Side-chain swaps in a minibinder against a PTS sugar transporter subunit IIA

Target, subunit IIA from Symbiobacterium: MSIQDLISPETVTLDLKARTPEEAMAELGSLLVKSGAVTDLPTYLQAVKAREALGTTAVGFGVAIPHGKSGAVSRAAVAFGRSRGTVQWESLDGEPVRMVFLIAAPDGAHDLHLKALSQLARLLMHEEVRTKLLAAENPVDVVNALR

Starting binder: SEEDEEAREERIERQLDELLLIVDFLEREAEIIIKETGDEELKKKFLKEIEEQEYDFLDELANQ

Predicted starting complex, target first:
């Protein structure tokens, strides 16, 4: 499984309007509803909020990776959002968040969920990948940066 | 030059800080999974993947 199989242009926004973590989760979760990956947004968002309450998923270097497993998720999927400004999200390094990856997985899909987190984190360690994501002009550029 | 070496050292230090943030984040995720599932083999597998990523990244830094 490759992270690029979980994200598509329809789950990407380069004009993330959210200013808070809950707004970002809702905005990106709505893209996953539109794609069909999430079948019950409030139920899915409760799982994401429950995970966030255990400790921030704003890892640092301008990135947050909120995530949740839920029975409201029909297939694993990723949504990406880039803000024109920042999202006010307490992060591990104190930097404001500019890019958000929301990871959704079906209930019980623990291995798949962890593999998605691991692969995304590996890509994001590389400044080249982050630079491509920041320079992306359209959703297809985002998907290509993750290949 | 001393300026080039200082710039290199600062870049490496920043990249090491970034690596530590990611590894810490992933290790916390592994702990959450074991609390949810009790699946020790899944946790071991995930932690091994994190270690391999860490080694690979440190090797990349050593070659800069």
């Amino acid at each position: 499984m490759s992270i690029q199989d979980l994200i598509s242009p329809e789950t990407v926004t380069l004009d993330l309007k959210a200013r808070t973590p809950e707004e970002a989760m809702a905005e990106l979760g709505s893209l996953l509803v539109k794609s069909g990956a999430v079948t019950d947004l409030p139920t899915y968002l409760q799982a994401v909020k429950a995970r966030e309450a255990l400790g921030t998923t704003a890892v640092g270097f301008g990135v947050a990776i909120p995530h949740g497993k839920s029975g409201a998720v029909s297939r694993a999927a990723v949504a990406f959002g880039r803000s024109r400004g920042t999202v006010q999200w307490e992060s591990l390094d104190g930097e404001p968040v500019r890019m958000v990856f929301l990871i959704a997985a079906p209930d019980g899909a623990h291995d798949l969920h962890l593999k998605a987190l691991s692969q995304l984190a590996r890509l994001l360690m590389h400044e080249e990948v982050r630079t491509k994501l920041l320079a992306a002009e359209n959703p297809v550029d985002v998907v290509n940066a993750l290949r | 030059s001393e300026e080039d070496e200082e710039a290199r050292e600062e870049r490496i230090e920043r990249q090491l800080d970034e690596l530590l943030l990611i590894v810490d984040f992933l290790e916390r995720e592994a702990e959450i999974i074991i609390k949810e599932t009790g699946d020790e083999e899944l946790k071991k597998k995930f932690l091994k993947e994190i270690e391999e990523q860490e080694y690979d990244f440190l090797d990349e830094l050593a070659n800069q």

The site had a hydrophobic middle, formed by target V59, F61, I65, L114, L117, A121 and M125, bordered by charged and polar target residues such as R51, H67, D111 and R122. The binder laid two helices across it. All structures and binding outcomes here were computed, with nothing measured in the laboratory. Each design was made from the best one so far, the incumbent, and compared with it. Every swap names a binder residue.

Design 1. The swap L42->M replaced a second-helix leucine that rested against target H110, D111 and L114. It was predicted to be neutral, and the starting binder remained the incumbent. Methionine still reached target H110 and L114, though not D111, so another flexible, nonpolar side chain apparently served about as well.

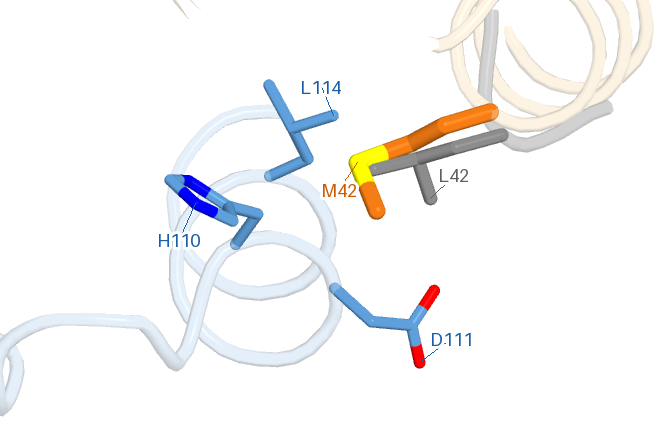
L42->M beside target H110, D111 and L114, with the old side chain gray, the new one orange and target residues blue. Here and below, any dashes link polar atoms that lie close in one sampled model; some don't hold up in repeat predictions, and the text doesn't count them.

Design 2. E49->D shortened an acidic side chain that only grazed target K115 and S118. The prediction hardly moved, and the swap was dropped. Aspartate formed a hydrogen bond to target S118, a reminder that an added polar contact need not pay, perhaps because it replaces bonds to water.

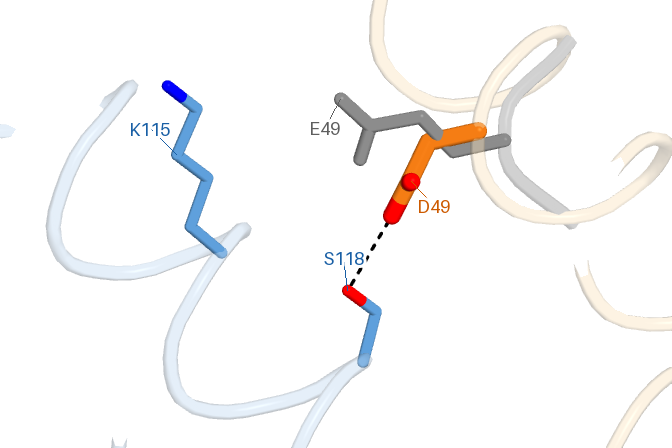
E49->D with target K115 and S118.

Design 3. L19->D, I22->T, T37->H and E60->K were made together. Binder L19 had leaned on target M125, I22 on target V59, F61, A121 and M125, and T37 on target H110, while E60 had hydrogen-bonded to target H126. This was a far poorer predicted binder and was discarded. It could not be placed reliably on the target. Putting charged and polar groups against the hydrophobic patch was a plausible cause, but no swap could be singled out.

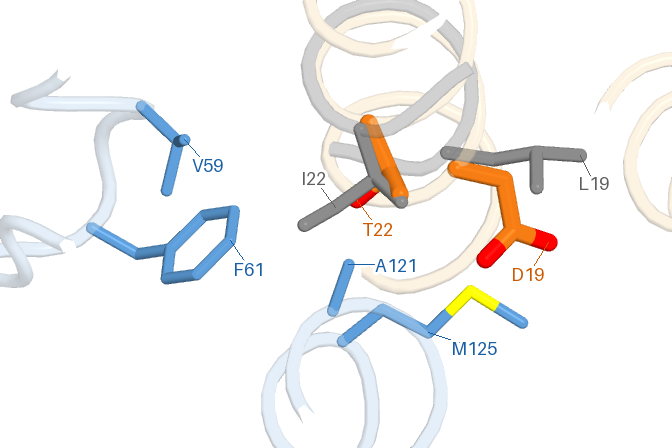
I22->T and L19->D with target V59, F61, A121 and M125.

Design 4. I32->T altered a first-helix residue lying against target R51 and L54. The design was predicted to bind more weakly, so isoleucine stayed. Threonine scarcely reached either partner. Being smaller and more polar, it probably gave less cover to the leucine and the arginine's hydrocarbon stem.

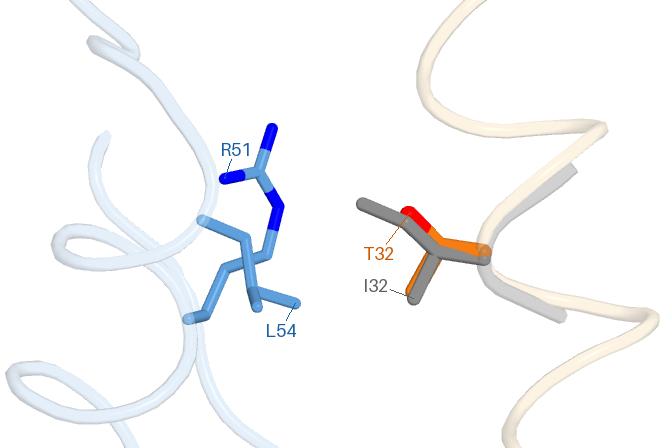
I32->T next to target R51 and L54.

Design 5. This design combined F25->L, L26->M, E36->P and F46->Y. Binder F25 had nestled among target T57, V59, I65, H67 and L117, and L26 had touched target A121. Binder E36 had formed a salt bridge with target K69, and F46 had met target L114 and S118. The combination came out far behind in the prediction and was set aside. Although M26 spread onto target L117 and S118, L25 retained only target V59 and I65, Y46 retained only target L114, and P36 lost the salt bridge. An underfilled pocket and a proline in the helix could both have contributed.

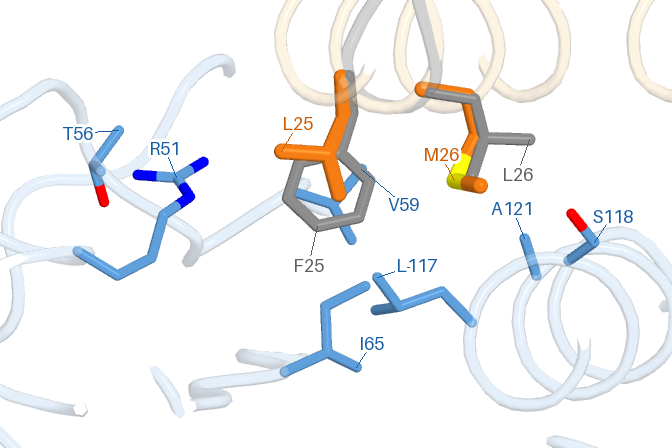
F25->L and L26->M among target R51, T56, V59, I65, L117, S118 and A121.

Design 6. L42->M was paired with F46->L, changing the residues that covered target H110, D111, L114 and S118. The pair was predicted to be deleterious and was not kept. M42 now merely brushed target H110, and L46 touched only target L114. Since L42->M alone had been neutral, the loss of the aromatic ring was the likelier cause, by itself or in combination with the methionine.

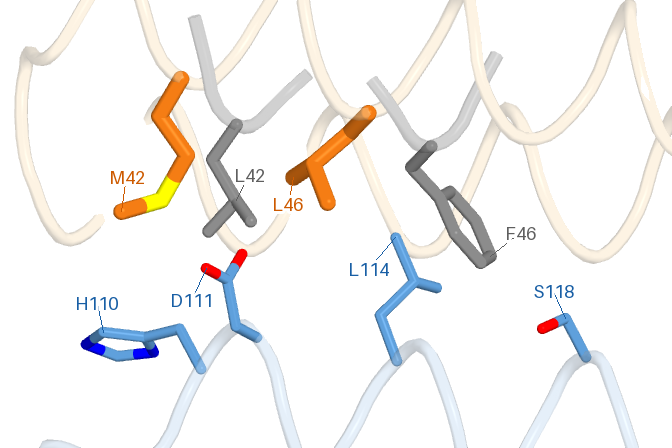
L42->M and F46->L with target H110, D111, L114 and S118.

Design 7. I22->M changed the first-helix residue set among target V59, F61, A121 and M125. The result was a better predicted binder and became the incumbent. Methionine had the same partners, so the contacts alone did not explain the gain. Its longer, unbranched chain may have fitted the hollow more comfortably, and methionine generally suits helices better than isoleucine does.

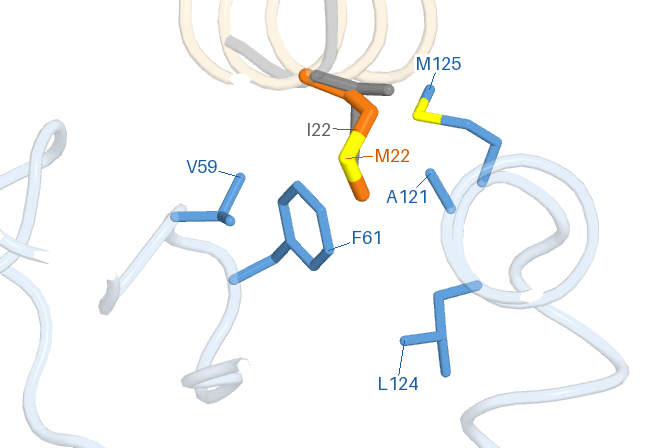
I22->M amid target V59, F61, A121, L124 and M125.

Design 8. Y55->S removed a second-helix aromatic ring that had no lasting contact with the target. Predicted binding was essentially unchanged, and tyrosine was retained. Serine made no lasting contact either, as would be expected of a position outside the interface.

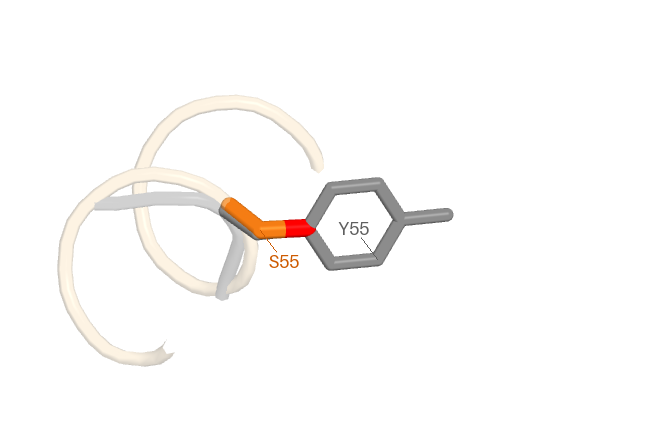
Y55->S, with no target residue near enough to be drawn.

Design 9. E13->A, L21->N, R28->K and I33->T all fell in the first helix. Binder E13 had no steady partner, L21 had lain against target L92 and D93, R28 had just skimmed target L92, and I33 had touched target L114. The design was predicted to bind more tightly, and all four swaps entered the incumbent. K28 settled against target L54 and hydrogen-bonded to its backbone. N21 kept target L92, T33 kept target L114, and A13 stayed out of contact. The lysine's new hold may have helped, but the gain could be assigned only to the group.

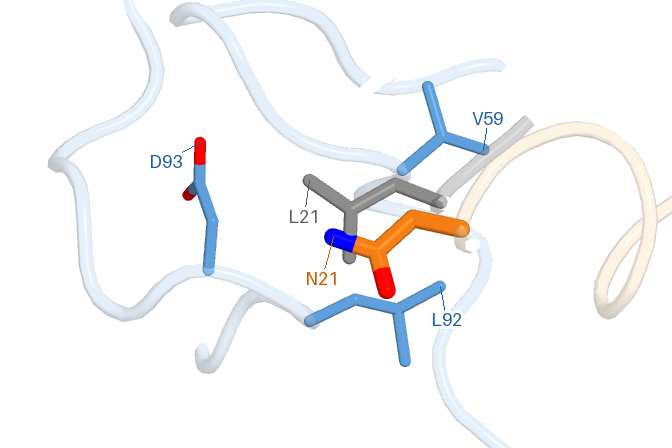
L21->N near target V59, L92 and D93.

Design 10. L42->H put a polar ring in place of the leucine touching target H110, D111 and L114. The swap was predicted to be strongly deleterious and was rejected. Histidine hydrogen-bonded to target D111 but left H110 and L114. The tolerated methionine had kept both, which suggested that nonpolar packing here was worth more than a bond to the aspartate.

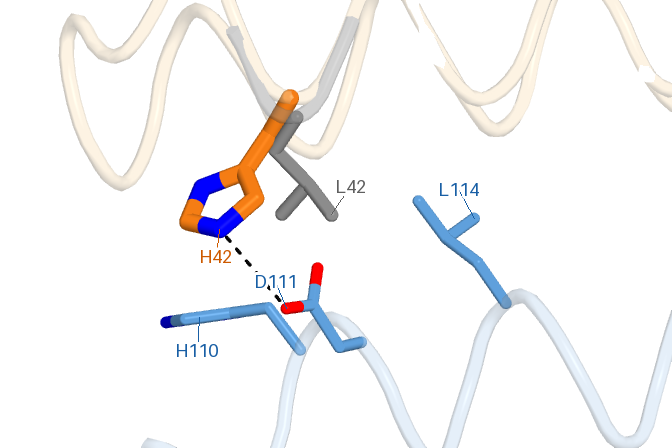
L42->H with target H110, D111 and L114.

Design 11. E29->D shortened a first-helix residue that formed a salt bridge with target R51, hydrogen-bonded to target H67 and lay against target L117. It came out level in the prediction, leaving the incumbent in place. Aspartate preserved these interactions, so the carboxylate seemed able to do its job at either length.

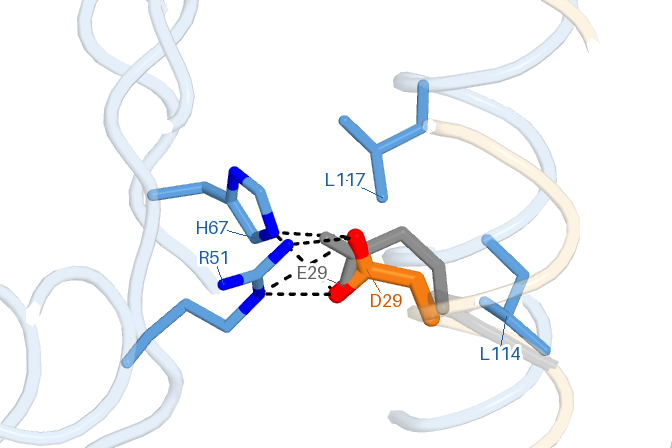
E29->D with target R51, H67, L114 and L117.

Design 12. K28->P replaced the lysine that lay along target L54 and bonded to its backbone. The design was a much poorer predicted binder, and lysine stayed. No dependable bound arrangement emerged. Proline could not supply the lysine's hydrogen bond and, lacking a backbone NH, probably also disrupted the first helix.

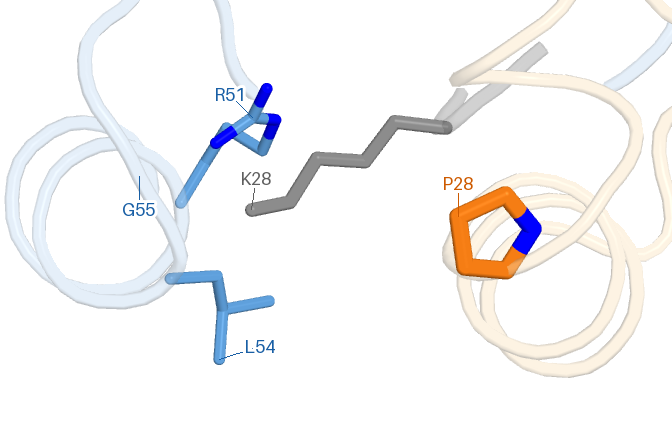
K28->P, laid onto the earlier design's pose, with target R51, L54 and G55.

Design 13. F25->Y, F46->M, Q53->E and F57->R were introduced at once. Binder F25 had filled the pocket by target I65 and H67, and F46 had covered target L114. Binder Q53 had touched target R122 and bonded to the backbone of target S118, while F57 had rested on target M125. Binding was predicted to be much weaker, and none of the swaps was kept. Y25 added hydrogen bonds to target H67 and the I65 backbone, and M46 still touched target L114. E53 lost its predecessor's hydrogen bond, while R57 traded packing on target M125 for a bond to its backbone. The new polar bonds may not have repaid the burial of polar groups and the lost aromatic packing, though the individual costs were unresolved.

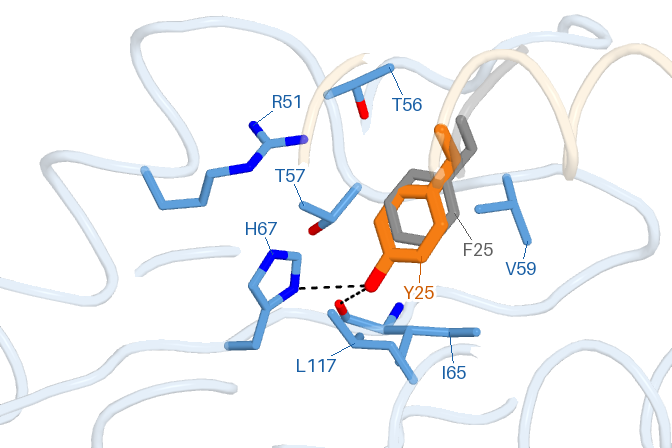
F25->Y among target R51, T56, T57, V59, I65, H67 and L117.

Design 14. E29->D and E49->D shortened two acids, the first engaged with target R51, H67 and L117, the second by now hydrogen-bonded to target S118. Together they were predicted to be neutral, and the incumbent stood. Both aspartates maintained those contacts, in keeping with the neutral result of each swap alone.

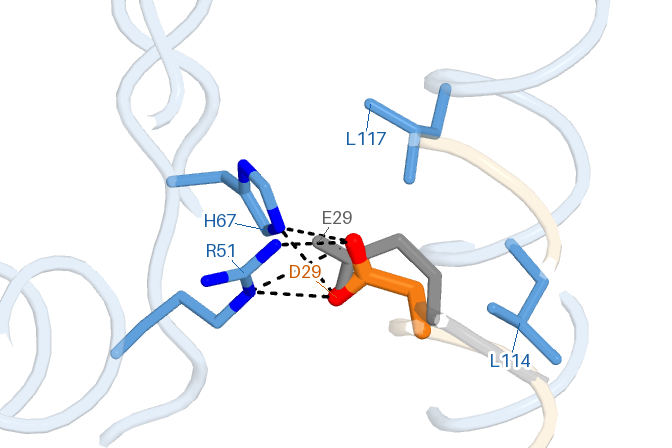
E29->D, one swap of the pair, beside target R51, H67, L114 and L117.

Design 15. E29->D, at the acid paired with target R51 and H67, was joined by Q53->L, at the glutamine touching target R122 and bonded to the S118 backbone. This design came out ahead in the prediction and became the incumbent, carrying both swaps. D29 held the same partners, while L53 gave up the hydrogen bond and packed against target A121 and R122. Because E29->D alone had been neutral on the same incumbent, the leucine probably supplied the gain by extending the nonpolar contact.

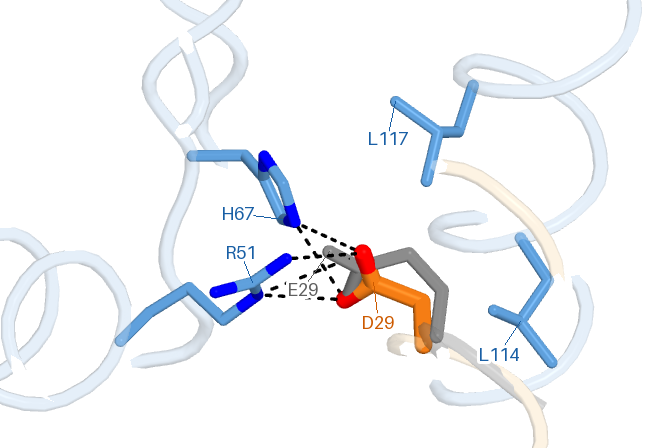
E29->D shown against target R51, H67, L114 and L117.

Design 16. The swaps were N21->D, F25->W, L26->F and L53->Q. Binder N21 had touched target L92, F25 had occupied its pocket, L26 had met target L117 and A121, and L53 had covered target A121 and R122. The design fell far behind in the prediction and was not adopted. W25 reached target T56 and L92 but lost H67 and L117, and F26 added target I65. D21 left target L92, Q53 exchanged packing on target A121 for hydrogen bonds, and binder K28 lost target L54. Two larger rings may have crowded the interface, but the other swaps could have shared the blame.

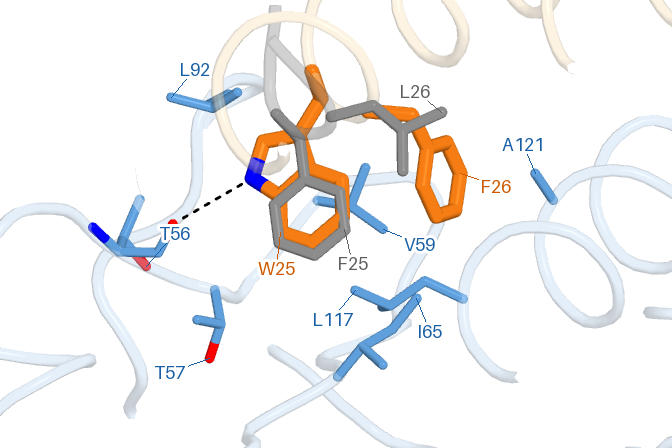
F25->W and L26->F with target T56, T57, V59, I65, L92, L117 and A121.

The best overall was design 15, a far better predicted binder than the start. It carried E13->A, L21->N, I22->M, R28->K, E29->D, I33->T and Q53->L.

Final binder: SEEDEEAREERIARQLDELLNMVDFLEKDAEITIKETGDEELKKKFLKEIEELEYDFLDELANQ

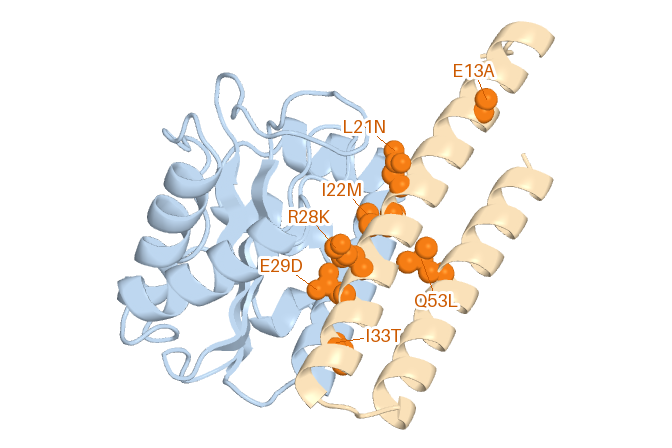
The whole final complex, with the target pale blue, the binder pale orange and side chains that differ from the start as orange spheres.

The predictions favored a nonpolar core on the binder: methionine at 22 against target V59, F61, A121 and M125, isoleucine at 32 against target R51 and L54, leucine or methionine at 42 against target H110 and L114, and probably leucine at 53 beside target A121. They also supported keeping phenylalanine at binder positions 25 and 46, although these were changed only alongside other swaps.

Around that core, either acid at binder 29 suited target R51 and H67, and either was tolerated at 49. Binder K28 on target L54 belonged to a favorable group of swaps. The final model also retained salt bridges from binder R14, E18, E36, K45 and D56 to target E127, R130, K69, D111 and R122, respectively, none tested alone. The predictions argued against proline within the first helix, threonine at binder 32, histidine at binder 42, and, more broadly, giving up good nonpolar packing to gain a hydrogen bond.